# Fitting a helical minibinder to an SCP2 domain

A tyrosine stands out as the only aromatic residue in the binding site of this SCP2 domain-containing protein from Eubacteriales. Around it lie isoleucines and alanines, along with aspartates, glycines and a lysine. Every structure and outcome here is computed, and none rests on a binding measurement.

Target sequence: MVSSDFASIYKAVRERVSKASFPNLFMATQITIDEAYPMYVRVEEGEAEVAPYEYNDASFYIDAKAADFCRILNGKKSVYDGIADGSVRINGDAQRAIIFVKAVFG

Starting binder, 94 residues: SKKEFKKILKEQLSELYEKVSELYEEKEDLEDEEAKEILEDIIDDFLEKMKKKFKDVYDKELKELFAKITIRLKSLQNNPEKVKKFIKDFLKEN

Predicted structure:
Amino acid sequence: MVSSDFASIYKAVRERVSKASFPNLFMATQITIDEAYPMYVRVEEGEAEVAPYEYNDASFYIDAKAADFCRILNGKKSVYDGIADGSVRINGDAQRAIIFVKAVFG
Amino acid sequence: SKKEFKKILKEQLSELYEKVSELYEEKEDLEDEEAKEILEDIIDDFLEKMKKKFKDVYDKELKELFAKITIRLKSLQNNPEKVKKFIKDFLKEN
Repeated sequence: MVSSDFASIYKAVRERVSKASFPNLFMATQITIDEAYPMYVRVEEGEAEVAPYEYNDASFYIDAKAADFCRILNGKKSVYDGIADGSVRINGDAQRAIIFVKAVFG
Repeated sequence: SKKEFKKILKEQLSELYEKVSELYEEKEDLEDEEAKEILEDIIDDFLEKMKKKFKDVYDKELKELFAKITIRLKSLQNNPEKVKKFIKDFLKEN
């Protein structure tokens, strides 16, 4: 079970990204938890880099509260429901965001 | 059912297309910021209406489809011509 602290969420995201496949994806995203705690994922030539820092000029941005994101990471809520009800907010390049979200959280 | 959901979605997207078109026909002298706010409200109303209609949808593919539409519309909510093009392209392909 992923707890709602940032370190646990970050570790869970890093694990999911490490298991995902990103053929032909070239992007960076910043995921910000509770409007305060950033991490980024950069994907280039099938390789992914995950780090707990801000990213300048990301392709798209994901914003969520820790509790909401934790429910998704624990399989208690679909990421698609989170997007639909506004608990997961995505801004920027829609096409890349859709691919990334499906690969990592879908 | 999936068939019923997709029919409702297409009907509501067609209505959204018309509403965006009518807005800019009637409001030729709108400033960019005012136009953005009105378009955002129109899109938010559409998404809220669709969320209500799909409250009990369990099908993962339908959830994914609606999430994709949400992401796309929110990314375009400052550009009515791109919103109209997205809707037209979606209806043609689906």

The binder meets the target mainly through its helix 3. Binder F66, A67, T70 and I71 cover a surface formed by target Y80, I83, A84, I90, A94 and I98, while binder K68 and R72 also lean on I98. Salt bridges join binder K63 to target D81 and binder E64 to target K102. From helix 2, binder K51 reaches target D85.

Each substitution is made in the binder, starting from the best design so far, and is judged against that design.

## A binder loop and the contacts around target Y80 and A84

The first design carries E31N, which is predicted to be neutral. Position 31 lies in a binder loop, where neither glutamate nor asparagine keeps any contact with the target, so removing the charge probably matters little. E31 stays.

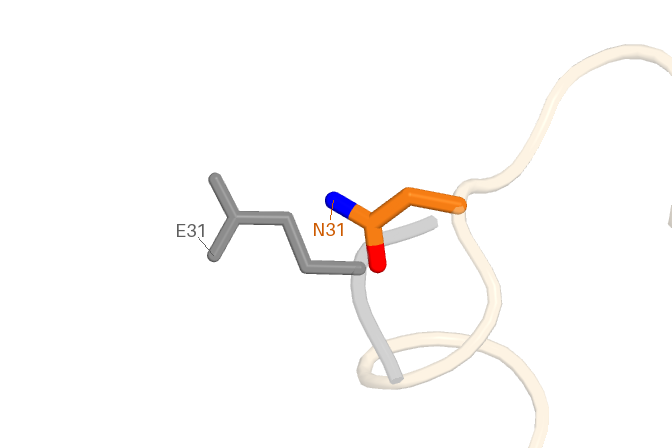
E31N, with no target residue near enough to draw; close-ups show the old side chain in gray, the new one in orange and target residues in blue. Dashes in these pictures mark polar contacts in a single prediction; the text counts only contacts that most of the models share.

E64T is strongly disfavored by the calculation. The glutamate on helix 3 rests against target Y80 and K102 and pairs with the lysine's positive charge. With threonine, the binder can no longer be placed reliably on the target. Threonine is short, uncharged and less suited to a helix, so it plausibly gives up both the packing and the salt bridge. E64 is retained.

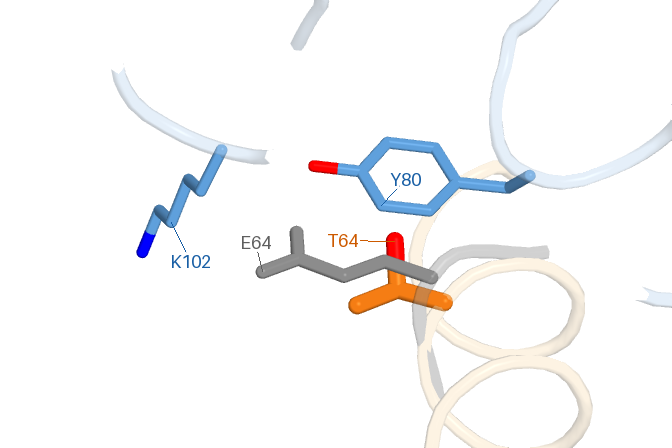
E64T beside target Y80 and K102.

F66L makes no appreciable difference to the prediction. Leucine lies against target A84 from helix 3 as phenylalanine does, and binder K60 picks up a contact with target Y80. An aromatic ring seems unnecessary for covering this small alanine, but leucine offers no advantage and is not carried forward.

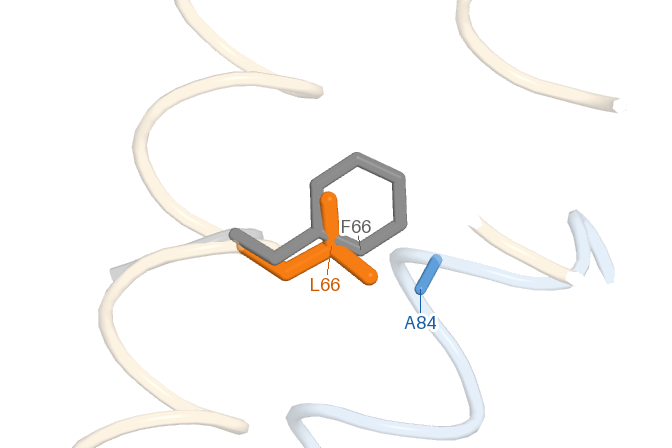
F66L next to target A84.

## Helix 3 and the surface around target I83

For I71R, the predicted effect is strongly negative. The original isoleucine nestles among target I83, I90, A94 and I98, whereas the arginine design yields no trustworthy binding arrangement. A long, charged side chain would have to shed water to enter this nonpolar patch, with no charge partner among those residues, which is the likely cost. I71 remains.

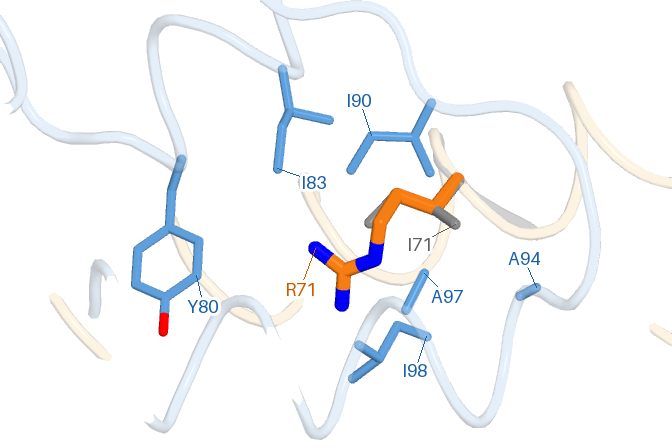
I71R laid onto the earlier design's pose, with target Y80, I83, I90, A94, A97 and I98.

T70V is predicted to be beneficial. Both side chains touch target I83, but valine replaces threonine's hydroxyl with a methyl group, keeping the shape while probably making a better partner for a hydrocarbon surface. Elsewhere, binder F54 on helix 2 now meets target D81 and A84, and binder K68 no longer sits close to the like charge of target K102. These shifts may contribute too. The V70 design becomes the best design so far.

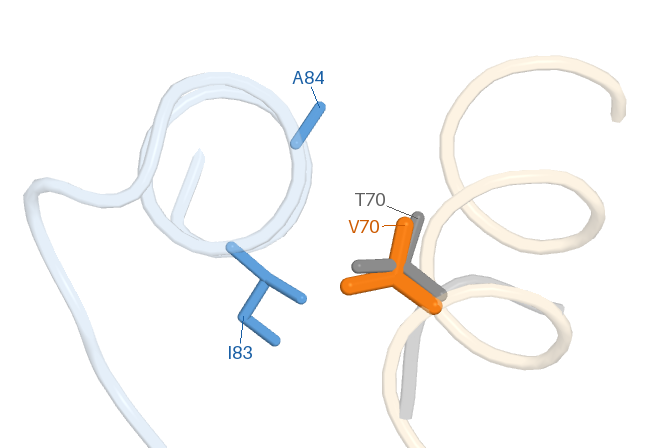
T70V with target I83 and A84.

The calculation is indifferent to L76N. Although position 76 is on helix 3, neither leucine nor asparagine engages the target consistently. Neighboring binder S75 gains a hydrogen bond to the backbone of target G92, without any net benefit, and L76 is kept.

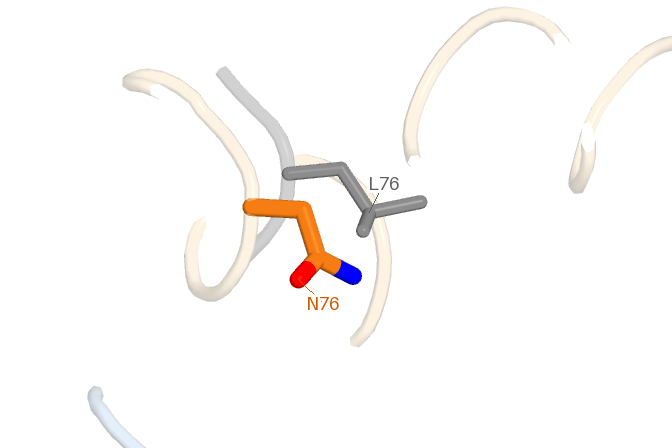
L76N, with no target residue within drawing range.

The predicted effect of F66Y is positive. Tyrosine preserves the ring's contact with target A84, and the hydrogen bond from binder S75 to target G92 appears again. That bond also forms in the neutral L76N design, and the new hydroxyl has no evident target partner, so the contacts do not fully explain the gain. Y66 joins V70 in the best design so far.

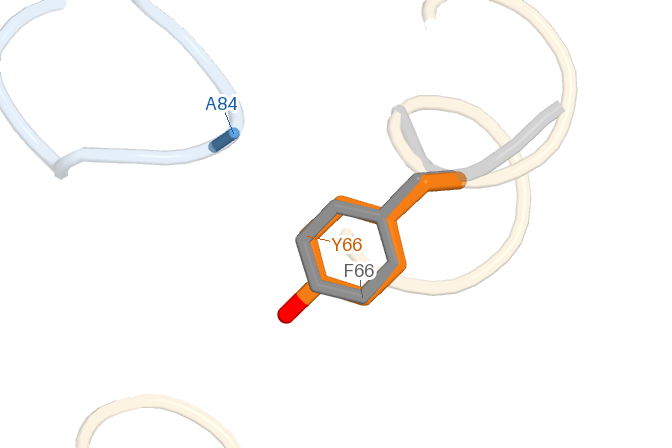
F66Y alongside target A84.

## Target D81 and binder helix 1

K63R is predicted to be deleterious. The lysine on helix 3 both lies against target D81 and forms a salt bridge with it, while arginine keeps only the salt bridge. The charge is unchanged, which suggests that arginine's broad, flat end fits this spot less well. K63 stays.

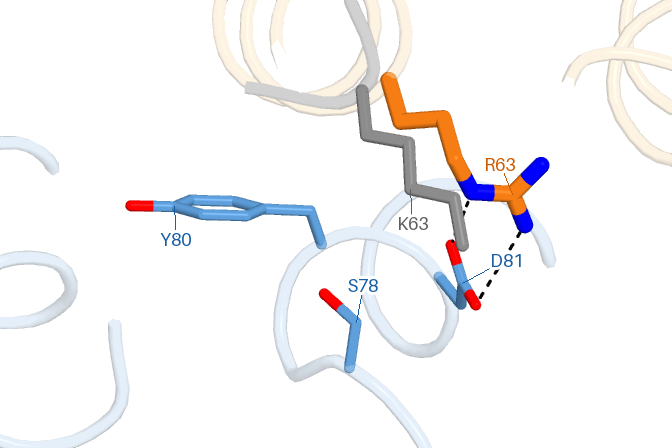
K63R near target S78, Y80 and D81.

With S14T, the prediction is essentially unchanged. The substitution adds a methyl group on helix 1, where neither residue has a lasting contact with the target. It is not adopted.

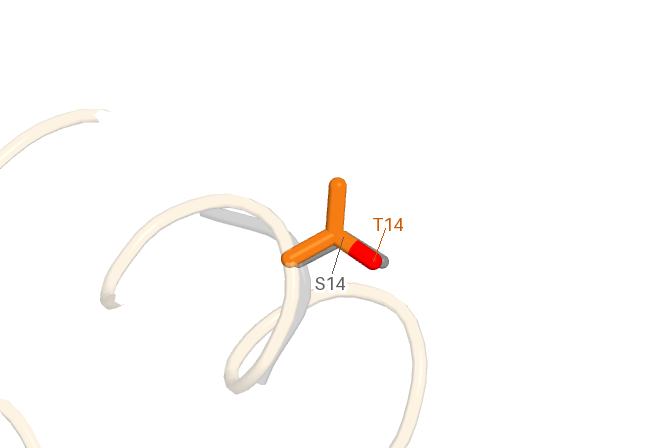
S14T, with no target residue close enough to show.

## The target's G92 loop and the adjoining helix

The calculation disfavors S75Q. Serine on helix 3 hydrogen-bonds to the backbone of target G92, whereas glutamine only rests against that glycine. The wider interface shifts as well: binder I71 and R72 lose target I98, and binder K63 loses its packing against target D81, while binder K60 and E64 gain contacts with target Y80 and I98, respectively. The longer side chain may nudge the helix out of its seat. S75 is retained.

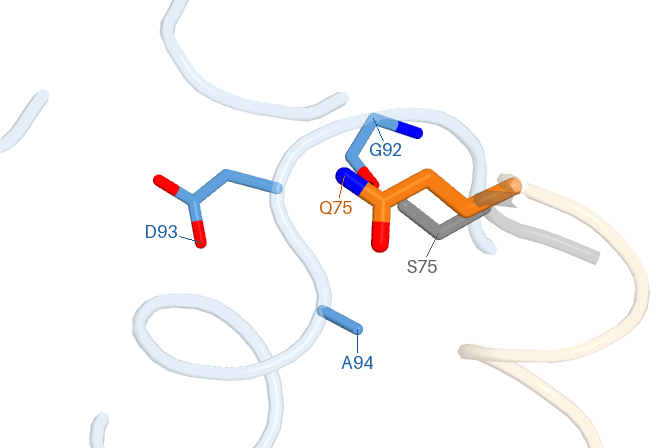
S75Q facing target G92, D93 and A94.

R72V is predicted to be neutral. Arginine extends from helix 3 to lie on target I98, while the shorter valine only grazes A94 and I98. The hydrogen bond between binder S75 and target G92 also disappears, so neither that bond nor the arginine's contact appears essential. The best design so far keeps R72.

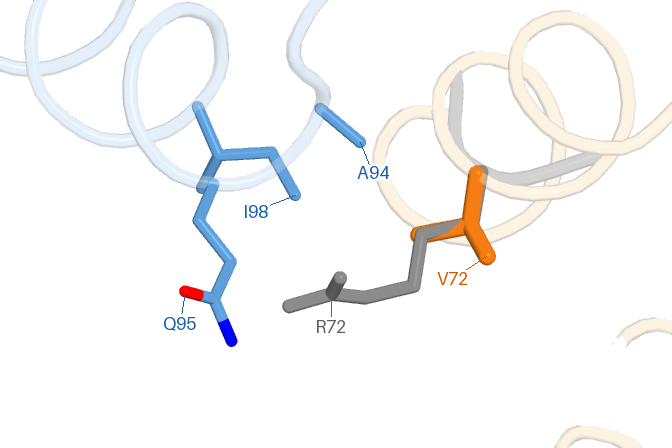
R72V with target A94, Q95 and I98.

S75Y has a negative predicted effect. Tyrosine trades serine's backbone hydrogen bond for contact across target G92, D93 and A94, showing that touching more of the target need not improve a design. Because R72V loses the same bond without penalty, bulk against this loop is the likelier problem for both tyrosine and glutamine. Serine stays.

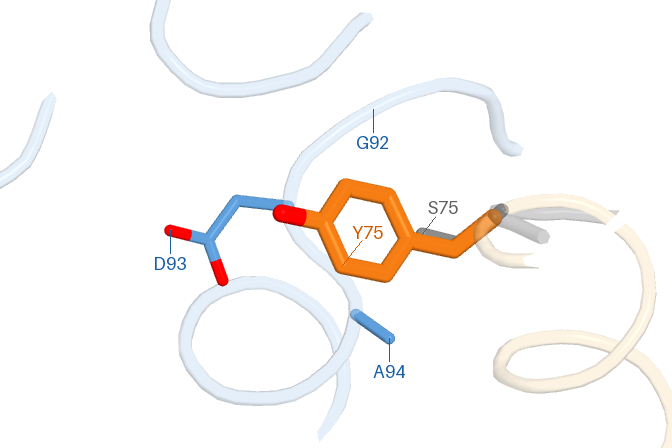
S75Y against target G92, D93 and A94.

## The binder's helices and the charged rim

K53P is favored by the calculation. Neither lysine nor proline at this helix 2 position holds a contact with the target, so the contacts leave the result unexplained. Proline restricts the backbone and often bends or ends a helix, and it might adjust how nearby binder K51 and F54 are presented, but that is conjecture. P53 is carried forward with Y66 and V70.

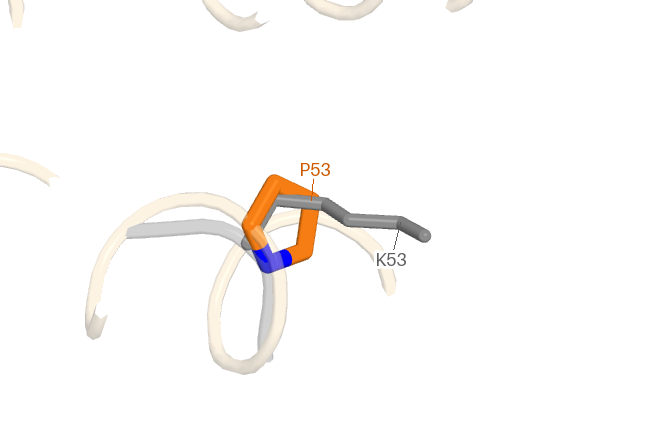
K53P, with no target residue near enough to appear.

R72E comes out neutral in the calculation. Glutamate touches target A94 where arginine touches I98. Binder K60 and E64 gain contacts with target Y80 and I98, respectively, and binder K68 hydrogen-bonds to target Q95. In exchange, binder K51, K63 and S75 lose their packing against target D85, D81 and A94, respectively. These changes may offset one another, and together with R72V they suggest that position 72 needs no particular charge. R72 remains.

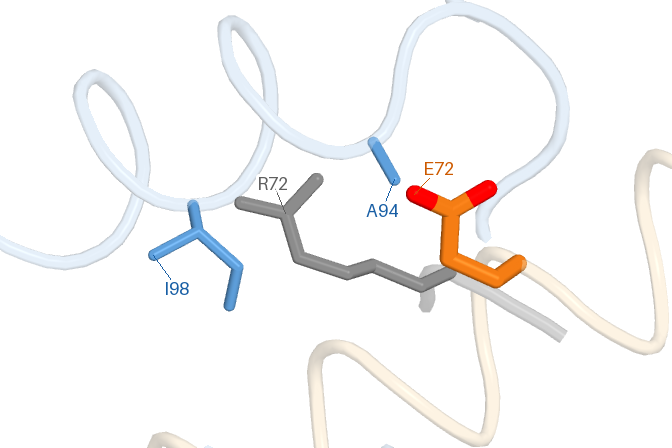
E72 in place of R72 (R72E), beside target A94 and I98.

The predicted effect of E22K is negligible. It reverses a charge on helix 1, but neither side chain makes steady contact with the target, which probably explains the tolerance. E22 is kept.

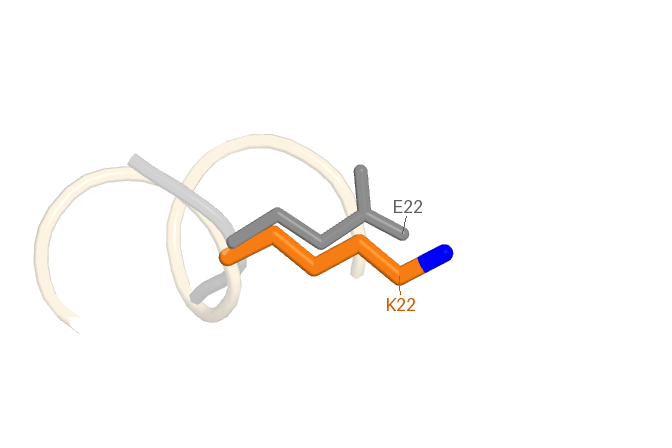
E22K, with no target residue close enough to draw.

K63R, now made in the design containing P53, is again predicted to be deleterious. Arginine once more keeps the salt bridge to target D81 but loses lysine's packing against it. This time binder E64 also loses both its packing and its salt bridge with target K102. The repeated result supports the inference that shape matters here as well as charge, and lysine is retained.

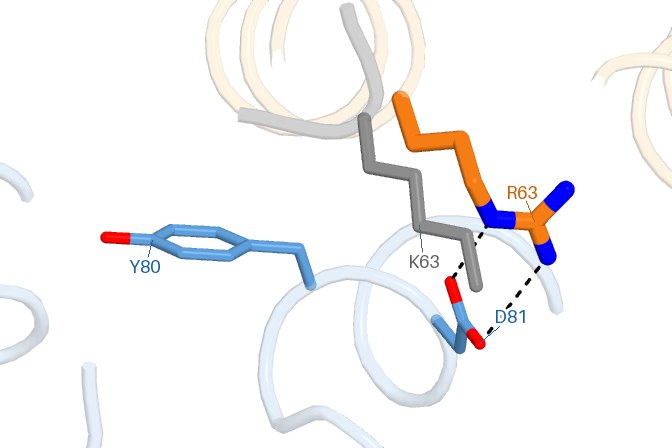
K63R with target Y80 and D81.

## What this target wants from a binder

The best design overall combines K53P, Y66 from F66Y, and V70 from T70V. The calculation favors it over the starting design by a large margin, and its interface is predicted with confidence.

Final sequence: SKKEFKKILKEQLSELYEKVSELYEEKEDLEDEEAKEILEDIIDDFLEKMKKPFKDVYDKELKELYAKIVIRLKSLQNNPEKVKKFIKDFLKEN

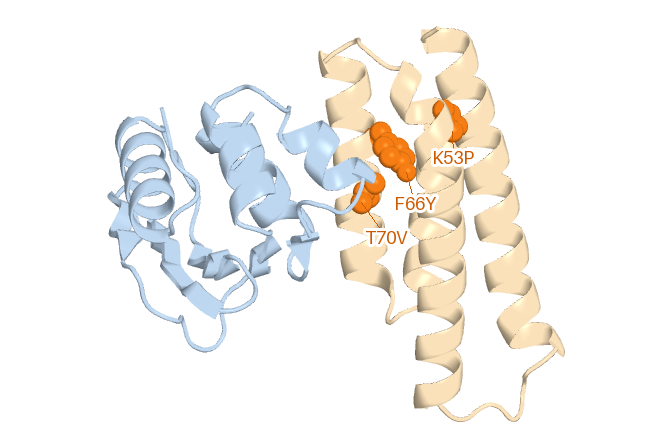
The whole final complex, with the target in pale blue, the binder in pale orange and the side chains that differ from the start as orange spheres.

The predictions favor a helix that presents a nonpolar face to the surface around target I83. Binder I71 sits among target I83, I90, A94 and I98, with valine preferred to threonine beside it at position 70. At binder position 66, over target A84, tyrosine is preferred to phenylalanine, which leucine only matches. Binder K51, F54, A67 and K68 also contact the target, although no substitution tests them.

At the rim, the predictions favor lysine at binder position 63 opposite target D81, glutamate at 64 against target Y80 and K102, and a small serine at 75 beside target G92. Binder position 72 tolerates varied chemistry, and proline at 53 is favored for reasons that remain unclear. The substitutions they most strongly advise against are arginine in the nonpolar patch at 71 and threonine in place of the acid at 64, followed by arginine at 63 and larger side chains at 75.